Scientist: The target is a dehydratase from Pseudomonadota, with this sequence: MSRKDVSQLRFRELKVGDRFHLGERTLRREEMIEFASKYDPQPFHLEDAATREHPLFERMSASGWHSALVLHLFIADFWKRTKLRGLAGAGVSEIKWATPVYAGEPLHGEMEIEMVRVSASKPGLGLVTMCATLHKADGQLATRLKITGVFESD

The starting design is an 87-residue minibinder: HHDDDEEAARAEAELDNFRSLFQQFFLGDDDDGNGLSKEEKEEALKAFDSFADFLRDLAKKGKITASEVFDLMNRFFDEFDEWLKNR

This is the structural model for those sequences.
């Protein structure tokens, strides 16, 4: 299920293997510095000069936590466009920072549904496992987040 | 191999996540509405742990991927759901 209007999507219609486009984002240098200054103040997230001899980064890169936040915000915005009601997070089984994210790079998010189950012990609740990925324009993976959310079931 | 170790770690993370989900959302505590006795919950968790230990061993030996572990845990949950319906 891809490119479908999701405004009427309900829990009972969600299926394993469903794929969704989440959104697009380009990070600005200033917002990357603002985030890192508060939450991940490493020199290579604050200024280009700190990356001169860095083995992994060509220039100032976004905090990995910032890229995970972008992807999580995509997920949250996606569910707001549906009829599903998210209630809580139930766990994260993977965060992978596959490649650096740089200012000015167009990013896009995708999500695949890997589990949809009604809770056996908590009436009216369901579990959805999402594998969400953040990609660069050429398709290269930047960040993967595998997360299970709790939703109202129907 | 290094790739095998990384894959085994991913499998372990999947098994840990499923165990948490199983306890919270399938077995529940004494106040949850699934109707299982304490003894039934203990037996179900033991069955889960036995199967998870088997899968963990296969993953450490490089004989199963984390994706396959995920799929097999989903099948375990399917079997549990069916058992609940028929008890």
């Amino acid at each position: 299920m891809s490119r479908k209007d999701v405004s009427q999507l309900r829990f009972r219609e969600l299926k394993v293997g469903d794929r969704f486009h989440l959104g697009e984002r380009t990070l600005r240098r200033e917002e990357m510095i603002e985030f890192a200054s508060k939450y991940d103040p490493q020199p290579f997230h604050l200024e280009d000069a700190a990356t001169r001899e860095h083995p992994l980064f060509e220039r100032m890169s976004a905090s990995g936590w910032h890229s995970a936040l972008v992807l999580h915000l995509f997920i949250a915005d996606f569910w707001k466009r549906t009829k599903l009601r998210g209630l809580a997070g139930a766990g994260v089984s993977e965060i992978k920072w596959a490649t650096p994210v740089y200012a000015g790079e167009p990013l896009h998010g995708e999500m695949e549904i890997e589990m949809v189950r009604v809770s056996a012990s908590k009436p009216g609740l369901g579990l959805v496992t999402m594998c969400a990925t953040l990609h660069k324009a050429d398709g290269q993976l930047a960040t993967r987040l595998k997360i299970t959310g709790v939703f109202e079931s129907d | 191999h290094h790739d095998d170790d990384e894959e085994a770690a991913r499998a372990e993370a999947e098994l840990d996540n499923f165990r948490s989900l199983f306890q919270q959302f399938f077995l529940g505590d004494d106040d949850d509405g699934n109707g299982l006795s304490k003894e039934e919950k203990e037996e179900a968790l033991k069955a889960f742990d036995s199967f998870a230990d088997f899968l963990r061993d296969l993953a450490k030996k490089g004989k199963i991927t984390a994706s396959e572990v995920f799929d097999l845990m989903n099948r375990f949950f399917d079997e549990f759901d069916e058992w609940l319906k028929n008890r």

How does it sit?

Colleague: The structures and binding outcomes here all come from a predictive model, not from measurement. The binder lays its first and third helices across target strands and the S119–K122 loop. In the first helix, E14 pairs with target K146, F18 rests on M115, L21 on L127 and T148, and F25 reaches L127 and V150 while its backbone hydrogen-bonds to that loop. In the third, F70 lies against target E114, T129 and K146, and N74, F77, D78 and D81 gather around R117.

Scientist: What does G28M+N74Q do to the binder?

Colleague: Computed binding goes down sharply, and the mutant has no reliable placement. N74 touches target M115 and hydrogen-bonds to R117, which a longer amide might overshoot. Loop residue G28 only grazes target S121, but its flexibility may matter. Either substitution could be responsible.

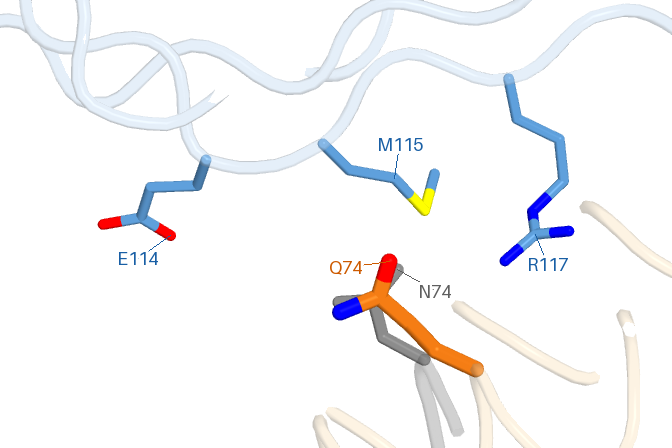
N74Q near target E114, M115 and R117, with the old side chain gray, the new one orange and target residues blue. Only one of the repeated predictions is pictured each time, with dashes for its possible hydrogen bonds; only those that persist from model to model count as bonds in the text.

Scientist: And E14H+L21Y+F25H+L27S?

Colleague: It is strongly disfavored by the calculation, with no trustworthy pose. These first-helix changes remove the acid that pairs with target K146 and put more polar rings where L21 and F25 meet the hydrophobic L127. L27 only brushes target S121. The blame can't be divided among them.

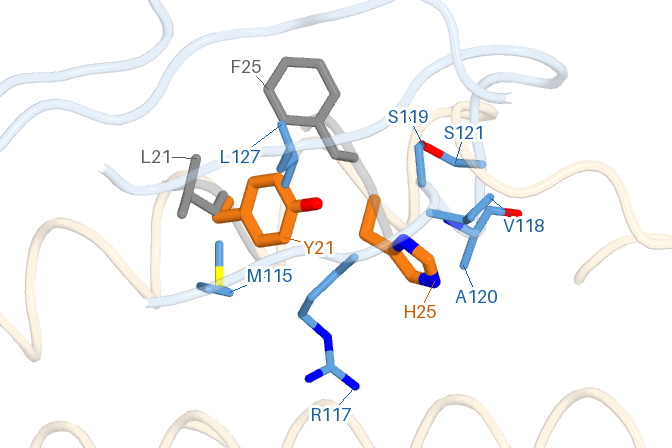
F25H and L21Y laid onto the earlier design's pose, near target M115, R117–S121 and L127.

Scientist: What about N17Y alone?

Colleague: Computed binding goes down. N17, in the first helix, rests against target S93. Tyrosine keeps that contact and adds hydrogen bonds to T148 and the G91 backbone. However, binder F18 loses M115 and L21 loses T148, so the bulky ring may gain its contacts by displacing its neighbors.

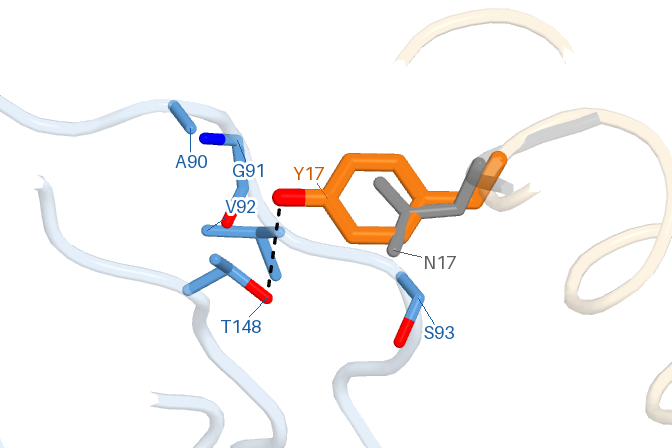
N17Y beside target A90–S93 and T148.

Scientist: How does F25D+L84F fare?

Colleague: The calculation disfavors it heavily and can't settle on a pose. Aspartate puts a charge where the F25 ring covers target A90, L127 and V150, which is probably costly. L84, in the third helix, hardly reaches target A120, though its substitution could contribute too.

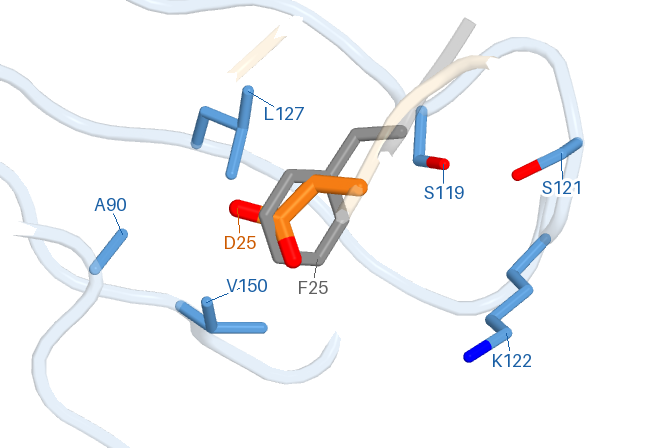
F25D among target A90, S119, S121, K122, L127 and V150.

Scientist: And R10H+D78E?

Colleague: That mutant is disfavored. In the first helix, histidine leans on target E94, which R10 only skims, and binder E14 gains a hydrogen bond to S93. But the salt bridge from D78 to target R117 disappears with the longer glutamate. That loss is a plausible cause, although it isn't isolated.

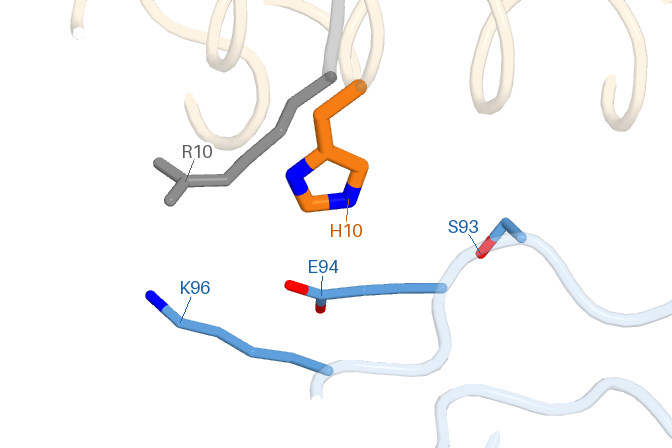
R10H near target S93, E94 and K96.

Scientist: What happens with F25L?

Colleague: There is a large drop in computed binding, and no dependable pose. Leucine is still hydrophobic, so that property alone seems insufficient. The broad phenyl ring may be needed to fill the space by target L127 and V150 and hold the binder's backbone against S119–S121.

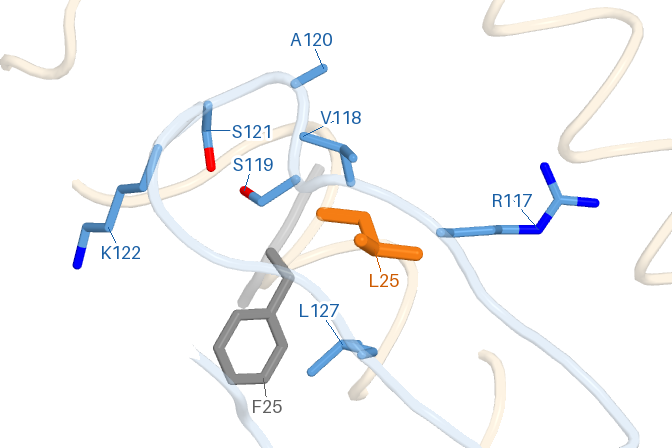
F25L beside target R117–K122 and L127.

Scientist: What about G28Q+F70Y?

Colleague: Computed binding goes far down, and the placement is uncertain. Tyrosine adds a hydroxyl where F70 fits against target E114, T129 and K146, perhaps crowding the site. But this mutant also replaces the loop glycine near target S121, as the first did, so the cause is ambiguous.

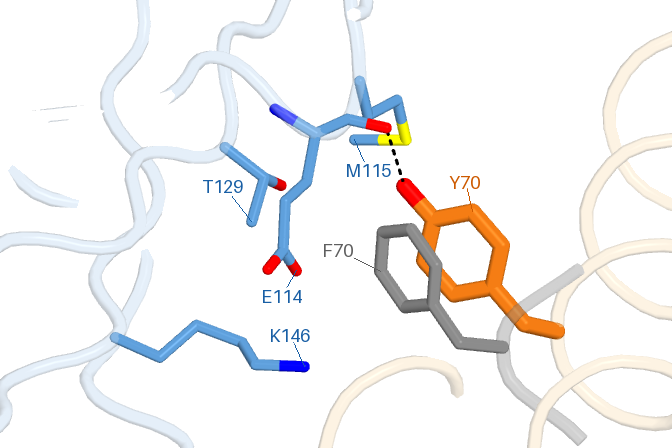
F70Y near target E114, M115, T129 and K146.

Scientist: And F26E?

Colleague: It is strongly favored by the calculation and becomes the baseline. F26, late in the first helix, lies against target R117, A120 and L127. Glutamate trades that packing for a hydrogen bond to the A120 backbone. Binder Q24 gains a backbone hydrogen bond to K122, and D32 settles against that lysine as F25 leaves it. A flexible polar side chain may let the target loop seat better.

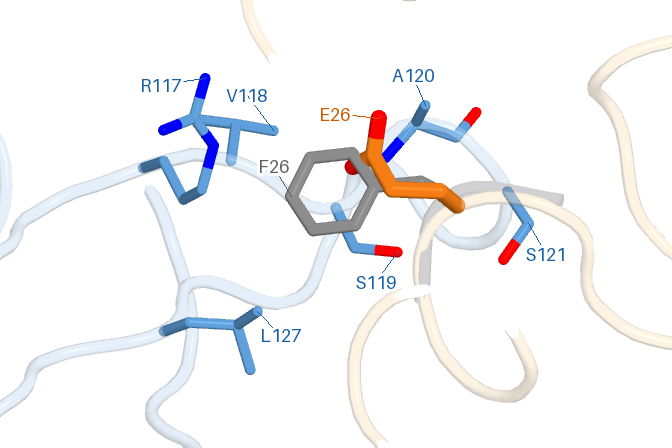
F26E beside target R117–S121 and L127.

Scientist: What does Q23I+K41R do on that baseline?

Colleague: Computed binding goes up, so both are carried forward. Neither position 23 in the first helix nor 41 in the second holds a lasting target contact, before or after. Elsewhere, binder R10 gains a salt bridge to target E94, and G33 loses a backbone hydrogen bond to S121. The contacts don't clearly explain the gain.

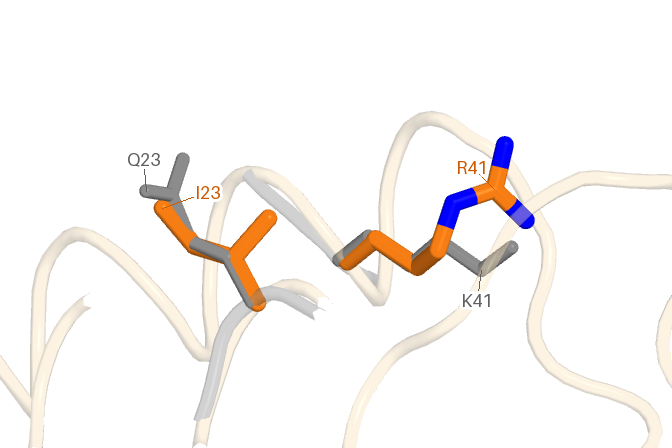
Q23I and K41R, with no target residue close enough to be drawn.

Scientist: How about D32S?

Colleague: Computed binding is essentially unchanged, and the baseline stays. This loop aspartate touches target S121 and forms a salt bridge with K122. Serine keeps only the S121 contact, while binder E14 nestles against K146. The bridge looks dispensable, perhaps because water competes well for such charges.

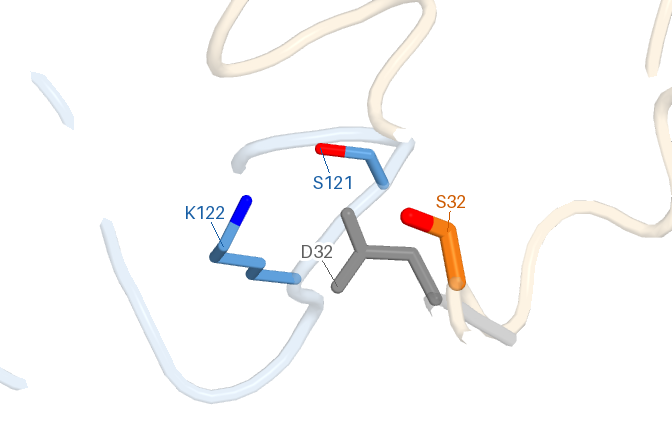
D32S near target S121 and K122.

Scientist: And H1S+N17L+D32S+N86S?

Colleague: The calculation favors this mutant, which becomes the baseline. Position 17 shifts from target S93 to G91, where leucine may cover the strand without tyrosine's bulk. S32 again gives up K122, and positions 1 and 86, at the binder's ends, make no stable target contact. Since D32S alone is neutral, N17L is a reasonable candidate, but it isn't isolated.

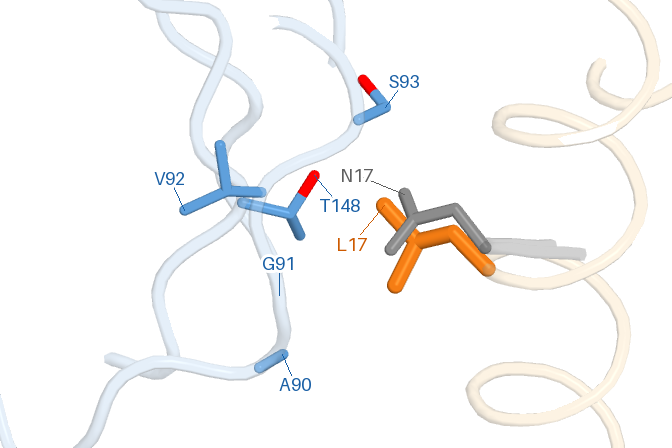
N17L beside target A90–S93 and T148.

Scientist: What comes of E26Y+G33A?

Colleague: Computed binding goes down. In this baseline, E26 only skims target V118–S121. Tyrosine hydrogen-bonds to R117 and, through a backbone contact, to S121, while A33 in the binder's loop meets target P123. Yet binder Q24 loses its backbone hydrogen bonds to S121 and K122. Either the ring or the loss of glycine might disturb that fit.

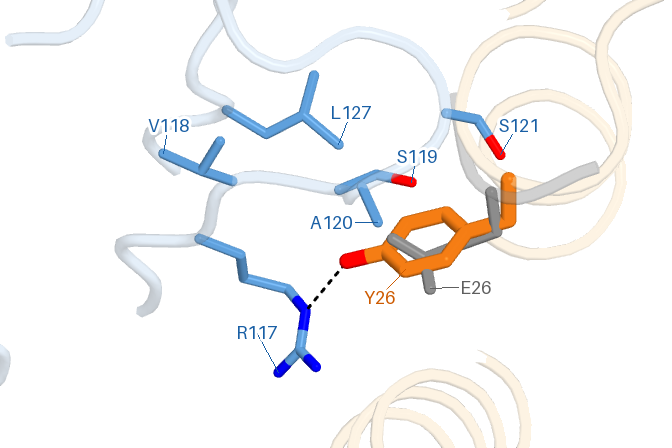
E26Y near target R117–S121 and L127.

Scientist: And L21I+E26F+S32D+S86N?

Colleague: This combination is disfavored. Isoleucine at 21 keeps target T148 but exchanges L127 for A90. The rest restore starting residues: F26 lies on target R117, S119 and A120, D32 touches S121, and N86 stays clear. Binder F25 regains K122 and N74 adds a backbone hydrogen bond to R117, but Q24 loses its bond to K122. That is consistent with a ring at 26 being a liability, though L21I may share the blame.

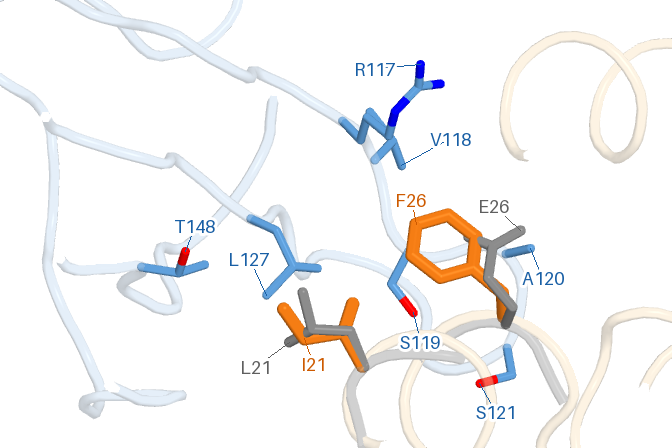
E26F and L21I near target R117–S121, L127 and T148.

Scientist: What about F70K?

Colleague: Computed binding goes down steeply. Lysine forms a salt bridge with target E114 but gives up the ring's packing against E114, T129 and K146. It also brings a positive charge toward K146. The ion pair apparently can't replace a broad nonpolar surface.

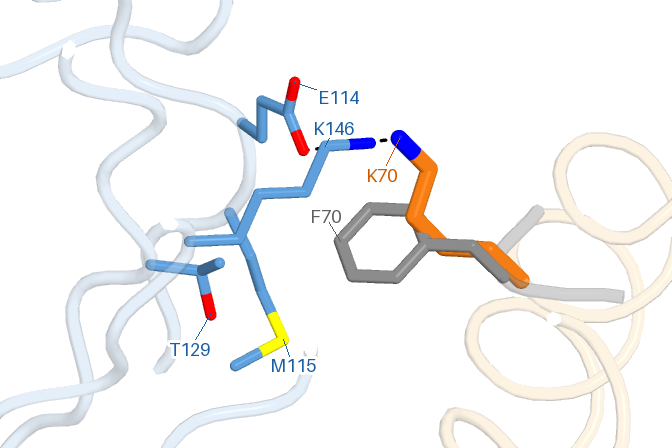
F70K near target E114, M115, T129 and K146.

Scientist: And E14I+L17Q+F18W+D78S?

Colleague: The calculation strongly disfavors it and finds no convincing pose. The substitutions remove the acids paired with target K146 and R117, put a polar group over G91, and enlarge the ring against M115. Any of these could hurt.

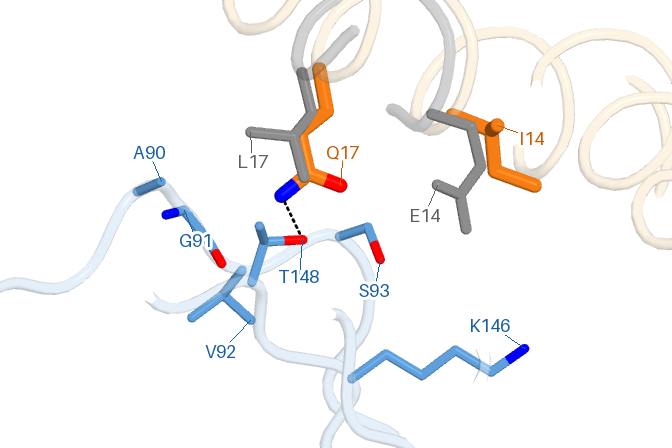
L17Q and E14I near target A90–S93, K146 and T148.

Scientist: So which design comes out best?

Colleague: The one carrying H1S+N17L+Q23I+F26E+D32S+K41R+N86S. Its predicted binding is far better than the starting design's, and its interface is modelled with confidence. Its sequence is: SHDDDEEAARAEAELDLFRSLFIQFELGDDDSGNGLSKEEREEALKAFDSFADFLRDLAKKGKITASEVFDLMNRFFDEFDEWLKSR

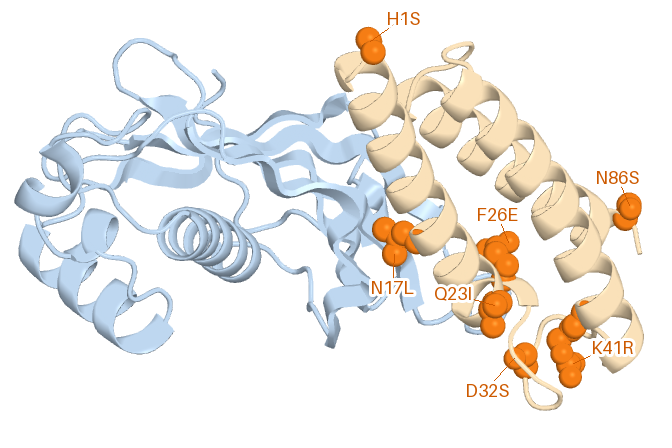
The final complex, with the target pale blue, the binder pale orange and side chains that differ from the start as orange spheres.

Scientist: What does this target want from a binder?

Colleague: The predictions favor phenylalanine at binder position 25, over target L127 and V150, and at 70, against E114, T129 and K146. Single substitutions support both. They also favor glutamate over phenylalanine at 26, with backbone hydrogen bonds from Q24 and F25 holding the target's S119–K122 loop.

On less direct evidence, they favor leucine at 17 over target G91, with F18 on M115 and L21 on L127 and T148. Around that core, the best design pairs R10 with target E94, E14 with K146, and D78 and D81 with R117, which N74 and F77 also contact. The charge at 32 appears optional.

The changes to avoid are leucine at 25, lysine at 70, tyrosine at 17 and a ring at 26. Replacing G28 or D78 is also suspect, though neither is changed alone. In these predictions, a new hydrogen bond or salt bridge tends not to pay when it costs existing packing or backbone bonds elsewhere in the interface, although giving up the ring at 26 does.